Changes to a minibinder against a FAS1-like dehydratase domain

The target was a bacterial FAS1-like dehydratase domain-containing protein, possibly a single domain of it. Its binding site combined an exposed strand with a neighbouring surface of helices and loops. Nothing here rests on a binding measurement: every structure and every effect is a prediction.

Target sequence: MIDKKWIGYESPPSELSLERSRLRFFAKSIGETSAIYTDVEAARAAGYADLPAPPTFLFAAEMDSRASDLLLQTLEIPIAKILHGEQSFCYHQTVCAGDSITVRSRVDDIYVKKNGALEFVVKTSRATNQNNDLVAEMRSVIVVRN

Starting binder, 85 residues: MHVHIDLEKISGALLSALRNEDKEKLRKILEEVKEKNGENAETGVLAIAVYLIYVARRNKISKEKKDALLEVISEVAEEIRKENQ

In silico complex, binder last:
């Protein structure tokens, strides 16, 4: 049983420097074909300062972060028992190569269903840029089957 | 832009599609995601690519099966992009 004392847990910040090579590699890895994500000239013609991050980039980076792994370890959640619940993300502002992004996560709620057979952890994450603008928000419901 | 995916509803079907290289089952999943996300359909579909890579890694799915299904996602995303032009 996940201890409810972890409601309000905040992860250490994750720092991301957005570099062209990382953004190009990500676009290739997910099968993104639009030239704006790989060709700087195309990106600038479309009005971006440099290569924009695909909207899915911060979701992927957060999901694979050391901070996300540390959260699971801190709450003592066995990876083998995880079922995925709802996932949502909201993008407020485009980020591009050259931007520095900080991601912070918080455990908003922990609850159970079916007499503890299913446990739920609600995690929210906020991404801010170098000017402290909120650029994205992500929400994940982690489901643990006992 | 708001994207919403109910992974609990589709995660079993996605893993099954990966294990069997079932492109038709994947296309049905992507159609549901497309309908759910409206004007953000392309981003929703590409979010499935992110999750597919994660699930394939966790379940030790071969690179060949993963890549075959990623190609389907890329095709669907391109179709959506063309519909919006």
């Amino acid at each position: 049983m996940i201890d409810k004392k972890w409601i309000g847990y905040e992860s250490p910040p994750s720092e991301l420097s957005l570099e062209r090579s990382r953004l190009r590699f990500f676009a290739k890895s997910i099968g993104e074909t639009s030239a704006i994500y790989t060709d700087v000239e195309a990106a600038r013609a479309a009005g971006y300062a440099d290569l924009p991050a695909p909207p899915t980039f911060l979701f992927a980076a957060e999901m694979d972060s050391r901070a996300s792994d540390l959260l699971l370890q801190t709450l003592e959640i066995p990876i083998a028992k995880i079922l995925h619940g709802e996932q949502s993300f909201c993008y407020h502002q485009t980020v591009c190569a050259g931007d520095s992004i900080t991601v912070r996560s918080r455990v908003d709620d922990i609850y159970v269903k079916k007499n503890g057979a299913l446990e739920f952890v609600v995690k929210t994450s906020r991404a801010t840029n170098q000017n402290n603008d909120l650029v994205a928000e992500m929400r994940s419901v982690i489901v643990v089957r006992n | 832009m708001h994207v919403h995916i109910d992974l609990e509803k589709i995660s079993g079907a996605l893993l099954s599609a990966l294990r069997n290289e079932d492109k038709e089952k994947l296309r049905k999943i992507l159609e549901e995601v497309k309908e759910k996300n409206g004007e953000n359909a392309e981003t929703g579909v590409l979010a499935i690519a992110v999750y597919l890579i994660y699930v394939a890694r966790r379940n030790k799915i071969s690179k060949e099966k993963k890549d075959a299904l990623l190609e389907v996602i890329s095709e669907v995303a391109e179709e959506i992009r063309k519909e919006n032009q």

At the start, binder residues 1 to 8 ran along the target strand from H84 to Y91, making backbone hydrogen bonds. Binder helix 3 lay across the hydrophobic target residues F26, I30, F59, A60, M63 and F89, while helix 4 reached the target loop from G31 to T33. Every change below was made in the binder, on the best design so far.

Step 1, R81E in helix 4, left the predicted stability of the complex about the same. The arginine had formed a salt bridge with target E32 and a hydrogen bond to target T33, whereas glutamate made no lasting contact. Those polar links apparently contributed little. The starting design was retained.

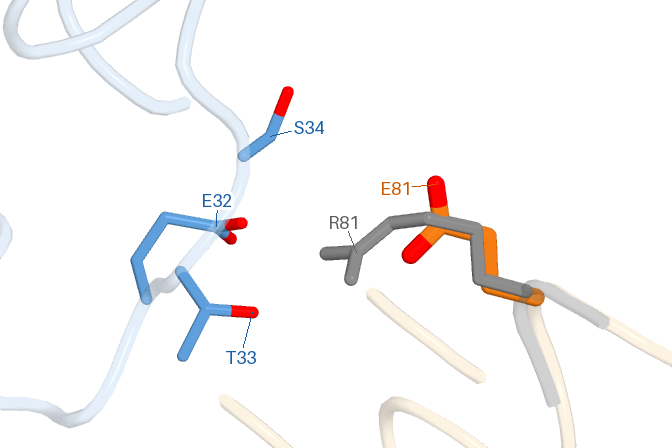
R81E near target E32, T33 and S34, with the old side chain gray, the new one orange and target residues blue. Only one of the repeated predictions is pictured each time, with dashes for its possible hydrogen bonds; the text counts only contacts that most of the models share.

Swapped in at step 2, E8L in helix 1 boosted predicted binding. Leucine kept the backbone hydrogen bond with target H84 and added packing against target L83, suggesting that this spot suited a nonpolar side chain better than a charged one. Binder R58 also gained a hydrogen bond to the backbone of target I79. E8L was carried forward.

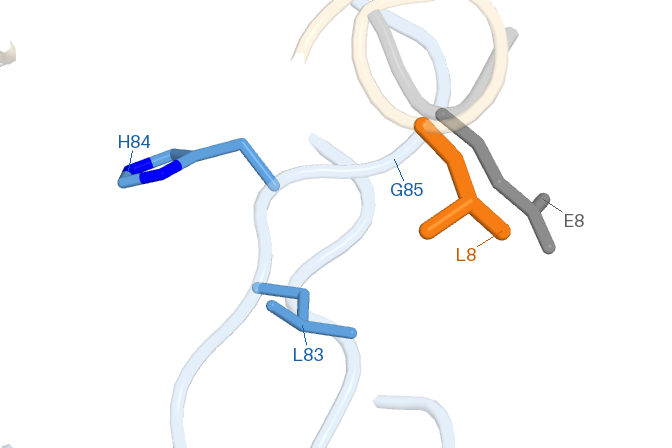
E8L beside target L83, H84 and G85.

With L8M+K36A+L46Y in step 3, binding was expected to increase. M8 held the same backbone bond but packed against target V143 in place of L83. In helix 3, Y46 rested against target I30 and E32, which leucine had only grazed, while position 36 had no stable contact in either form. Binder L70 also reached target I30, although contacts with target P55, G31 and T33 were lost elsewhere. Fuller coverage of target I30 may have helped, but no single change could be credited. All three were kept.

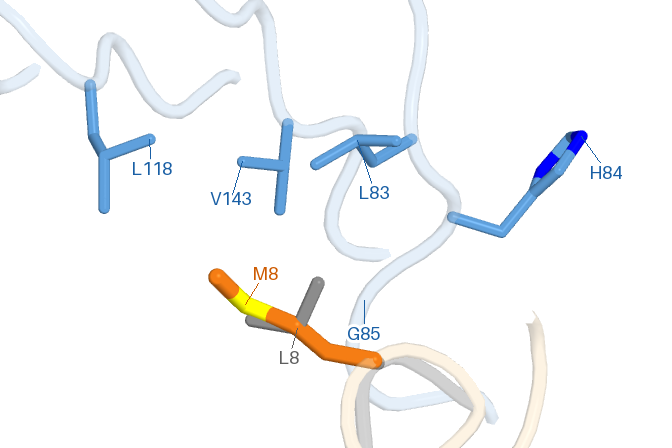
L8M with target L83, H84, G85, L118 and V143.

Step 4 tried H2N+S74E+E78H; binding dropped, per the model. N2 lay against target C90 as histidine had. E74 exchanged a hydrogen bond to the backbone of target G31 for packing against target T33, and H78 lost a marginal contact with that threonine. The missing bond, or a new negative charge near target E32, might explain the drop, though the changes were not separated. The set was discarded.

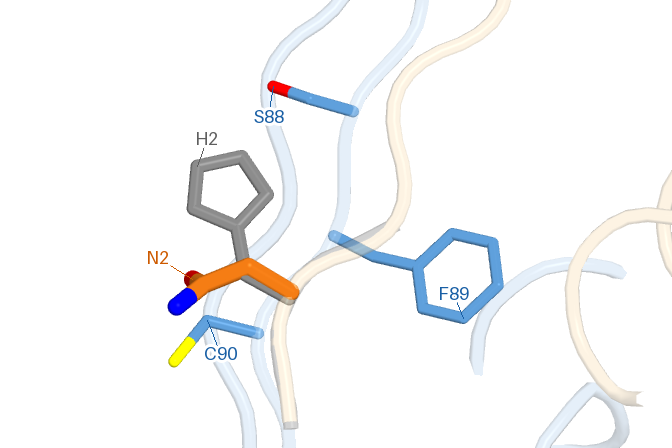
H2N beside target S88, F89 and C90.

The outcome of step 5, R58E in helix 3, was a complex of about the same computed stability. The hydrogen bond to the backbone of target I79 disappeared, and glutamate only brushed target H84. Binder Y54 also lost its hydrogen bond to that histidine. Neither bond appeared essential, and R58 stayed.

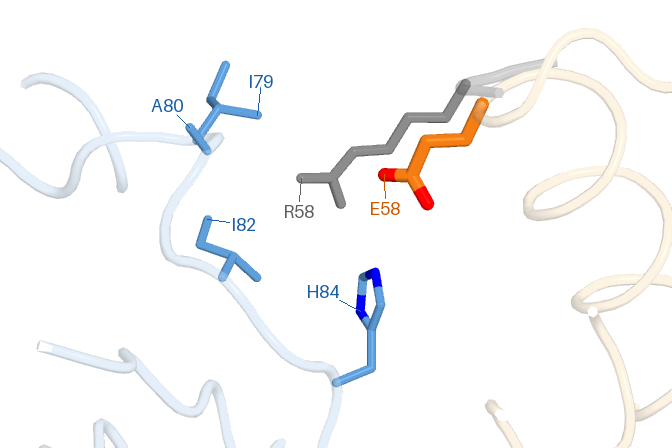
R58E with target I79, A80, I82 and H84.

Introduced in step 6, K60G+E71K did not appreciably alter predicted binding. Neither position 60, in a loop, nor position 71, in helix 4, engaged the target consistently before or after, which fitted the flat result. The pair was not adopted.

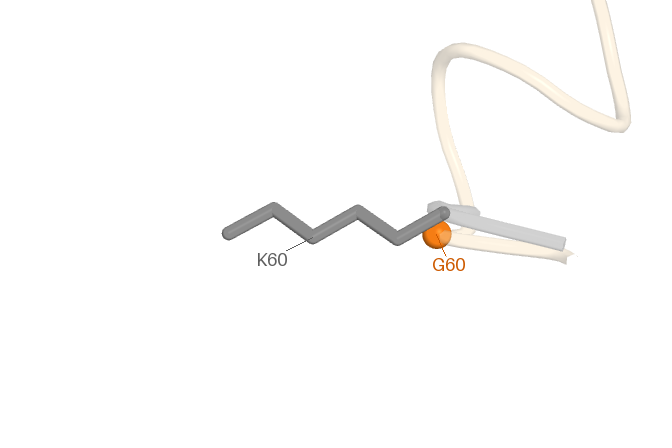
K60G, with no target residue close enough to be drawn.

For L7H+Y54F+S74N in step 7, binding was expected to decrease. H7 preserved the leucine's contacts with target H84 and G85 and added a hydrogen bond to the H84 backbone. F54 still packed against target M63 and H84 but, lacking the hydroxyl, lost the hydrogen bond to the latter. N74 kept the bond to target G31. Since the Y54 bond had vanished without evident cost in step 5, placing polar histidine in a packed position was a plausible but unproven cause. None of the three was kept.

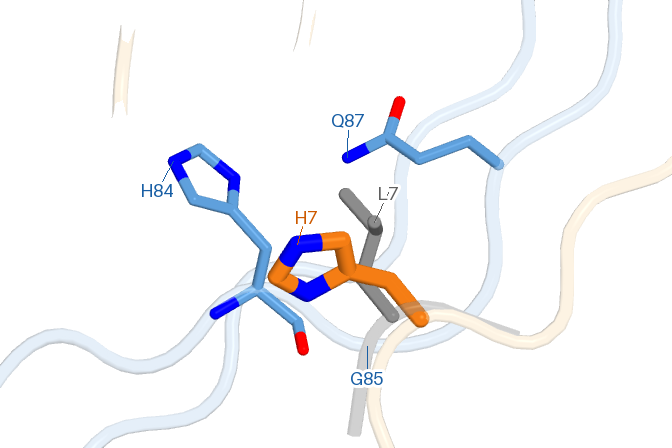
L7H beside target H84, G85 and Q87.

Step 8 tried N40D+Y51E, and modelled binding rose. Loop position 40 had no lasting target contact either way. In helix 3, Y51 had packed against target F59, M63 and Q87 and hydrogen-bonded to Q87; E51 instead lay against target H84 and hydrogen-bonded to it, while binder Y54 lost its own bond there. The backbone bond of binder M8 moved from target H84 to G85, with added packing, and binder R58 gained contact with target I82. A carboxylate is a good partner for histidine, which may have offset the lost aromatic packing, but a contribution from N40D could not be excluded. Both changes were carried forward.

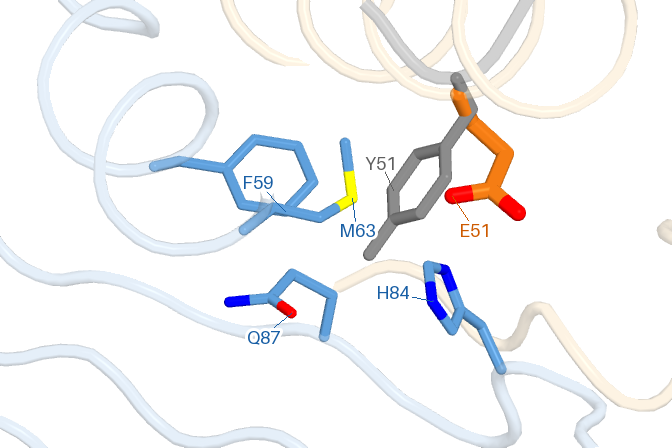
Y51E among target F59, M63, H84 and Q87.

Step 9, I53M in helix 3, left the complex about as stable in the prediction. Methionine reached target S29 as well as I30, and binder H4 gained a hydrogen bond to target E86. However, binder Y46 and Y54 lost packing against target G31 and H84, respectively. Gains and losses may have cancelled, and I53 remained.

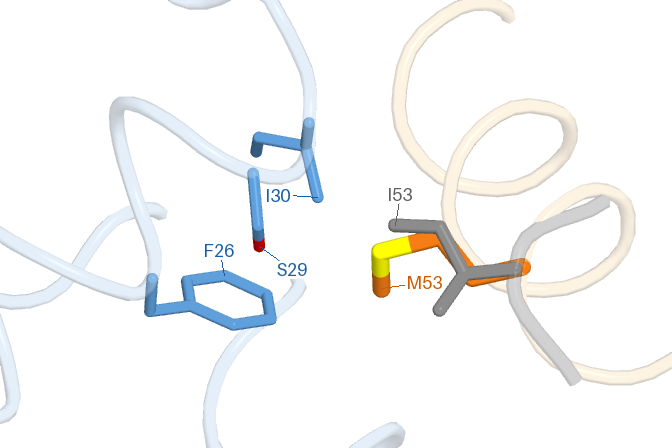
I53M near target F26, S29 and I30.

Placed in the best design so far at step 10, R81K made little difference to predicted binding. Lysine preserved the salt bridge with target E32 but not the hydrogen bond to target T33, and binder Y46 lost contact with target G31. As in step 1, the position seemed tolerant. Arginine was retained.

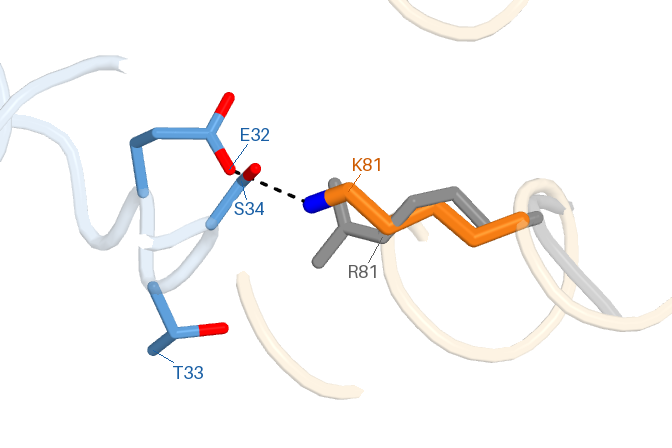
R81K near target E32, T33 and S34.

With I5S in step 11, binding was expected to fall sharply. In the binder's strand, isoleucine had made a backbone hydrogen bond with target Q87. Serine lost it and only skimmed target G85, E86 and Q87. Binder M8 regained a backbone bond with target H84, while binder R58 stopped packing against target I82. Because the bond lost at position 5 belonged to the main chain, the side chain probably acted indirectly: beta-branched isoleucine favors an extended strand, and small, polar serine may have let the pairing loosen. The change was rejected.

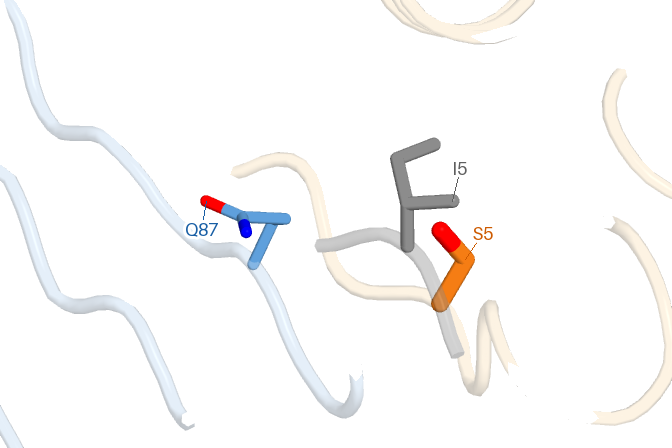
I5S beside target Q87.

Step 12 tried V50L in helix 3; binding declined in the model. Leucine touched target T56 in addition to the valine's partners, target F26, F59 and A60. However, binder Y54 came away from target M63, and binder M8 shifted from target G85 back to H84. The larger residue may have crowded a site that valine already filled, so an extra contact brought no net benefit. V50 stayed.

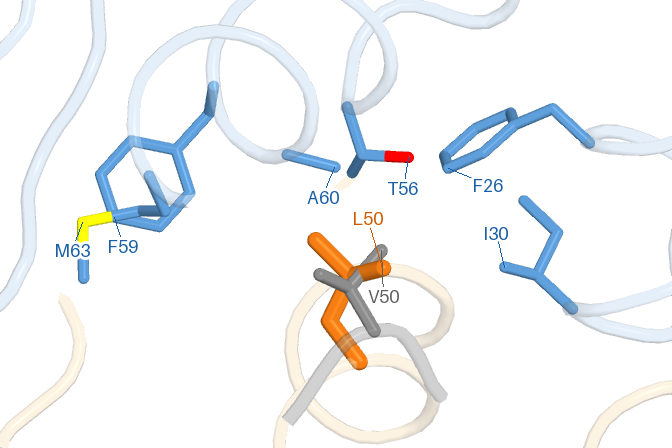
V50L among target F26, I30, T56, F59, A60 and M63.

The outcome of step 13, A47L in helix 3, was essentially unchanged predicted stability. Both side chains packed against target F89. Contacts along the target strand were reshuffled, with binder H4 gaining a hydrogen bond to target S88 and binder M8 losing its hold on target G85. The extra bulk seemed to be accommodated without benefit, and alanine was kept.

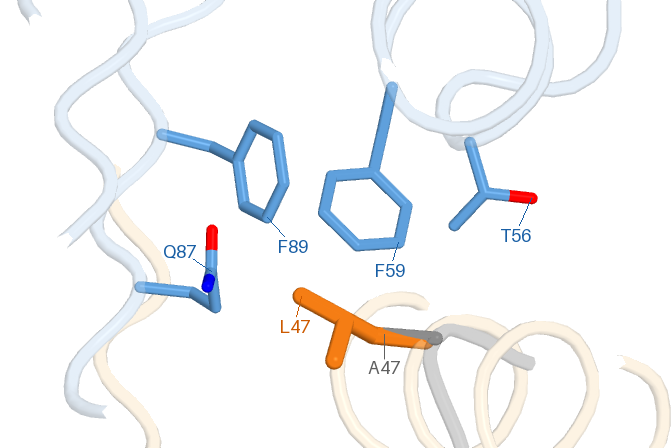
A47L with target T56, F59, Q87 and F89.

Swapped in at step 14, I53L had little effect on computed binding. Leucine rested against target S29 instead of I30, and binder Y46 lost contact with target G31. Together with step 9, this suggested that hydrophobic residues of similar size were interchangeable here. The change was not adopted.

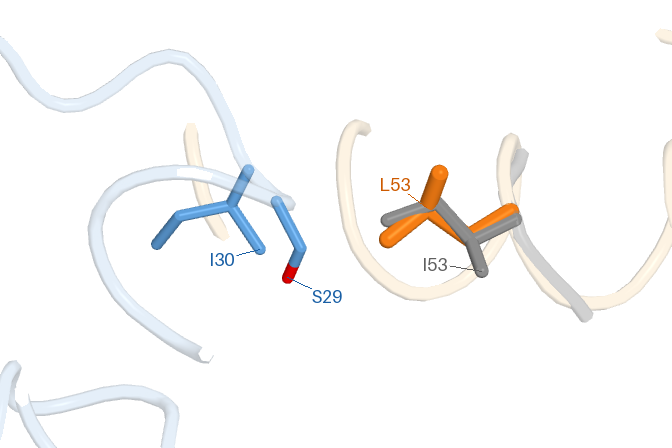
I53L beside target S29 and I30.

For L7F+Y46L+R81K in step 15, binding was expected to weaken. F7 kept the backbone bond with target G85 and packed against target H84 and Q87. L46 touched only target I30, giving up the tyrosine's packing against target G31 and E32 and its hydrogen bond to E32. Binder I53 and L70 also lost contact with target I30. Binder K81 kept the salt bridge and had been neutral alone, so suspicion fell on position 7, position 46 or both. The set was discarded.

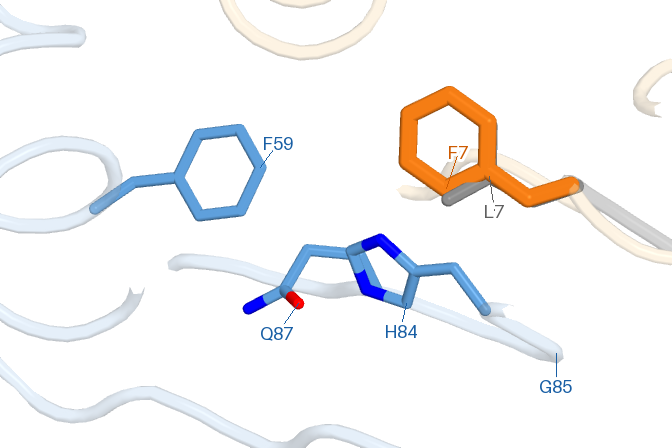
L7F with target F59, H84, G85 and Q87.

Step 16 tried I5V+I53L; binding held steady, per the model. V5 preserved the backbone bond with target Q87 and packed against that residue, while L53 touched target S29 and I30. Valine, unlike serine, is beta-branched and nonpolar, which supported the idea that position 5 needed a good strand former. The best design so far was retained.

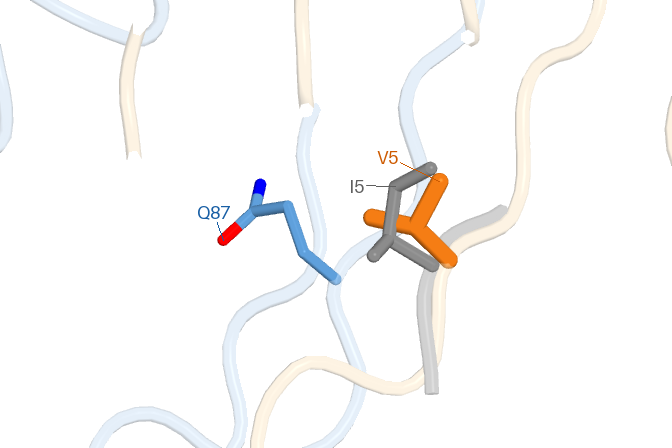
I5V beside target Q87.

Step 17, E42I+I53V+R81K, strongly destabilized the predicted complex. I42, in helix 3, removed a negative charge near target E32 but made no lasting contact. The shorter V53 lost target I30 and scarcely reached target S29, while binder K81 kept only the salt bridge. Farther away, binder M1 and M8 lost packing against target P55 and G85, respectively. Given the neutral result for R81K alone, E42I or I53V seemed more likely responsible, but the contacts did not explain so large a loss. All three were dropped.

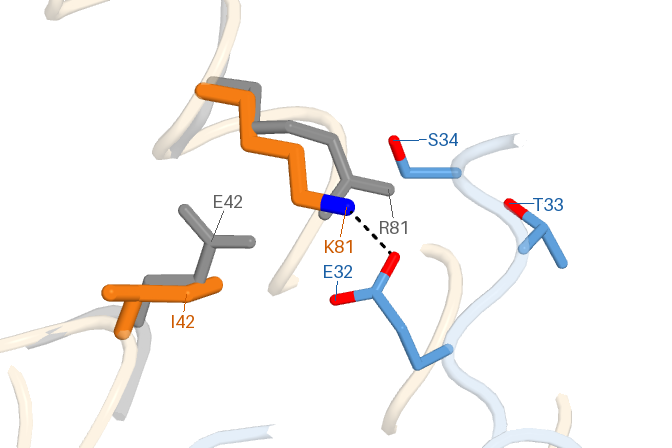
R81K and E42I with target E32, T33 and S34.

Introduced at step 18, S74T in helix 4 did not noticeably alter predicted binding. Threonine, which shares serine's hydroxyl, also hydrogen-bonded to the backbone of target G31, and its extra methyl group apparently added nothing. Serine stayed.

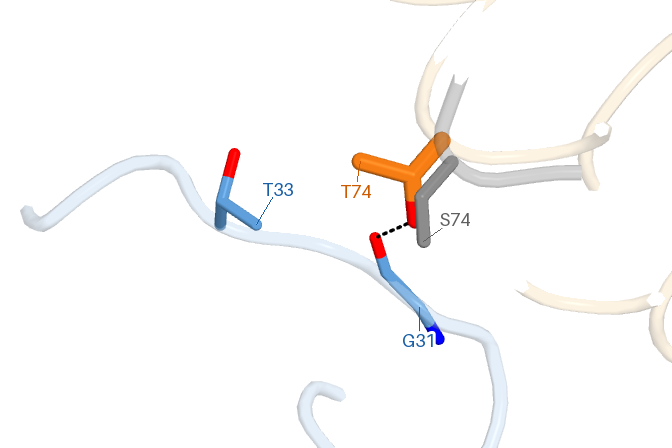
S74T near target G31 and T33.

The best design overall came from step 8 and carried E8M+K36A+N40D+L46Y+Y51E relative to the start. It was predicted to bind far better than the starting design, and its interface was modelled with confidence.

Final binder sequence: MHVHIDLMKISGALLSALRNEDKEKLRKILEEVKEANGEDAETGVYAIAVELIYVARRNKISKEKKDALLEVISEVAEEIRKENQ

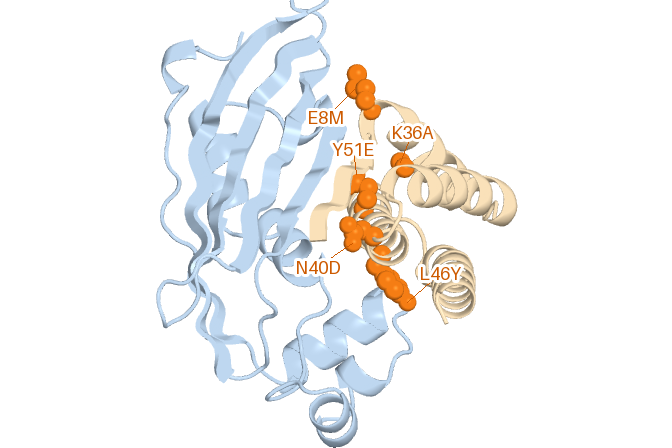
The whole final complex, with the target pale blue, the binder pale orange and side chains that differ from the start as orange spheres.

Taken together, the predictions favored a binder that paired with the target's exposed strand, through backbone bonds from binder M1, V3, I5 and M8 to target Y91, F89, Q87 and G85. Binder position 5 did best with isoleucine or valine, and position 8 with a nonpolar side chain near target L83 and V143. Leucine remained the preferred residue at position 7, although its alternatives were tried only in combinations.

On the binder's helices, the predictions favored compact V50 against target F26, F59 and A60, and isoleucine, leucine or methionine at position 53. Y46 over target I30 to E32 and E51 facing target H84 belonged to the best design, though each arrived with other changes. A small hydroxyl side chain at position 74 suited the backbone of target G31. The charges at binder positions 58 and 81 could each be reversed with little predicted effect. The clearest things to avoid were serine at position 5 and the extra bulk of leucine at position 50, along with the combinations that shortened the side chain at position 46 or 53 and left target I30 less well covered.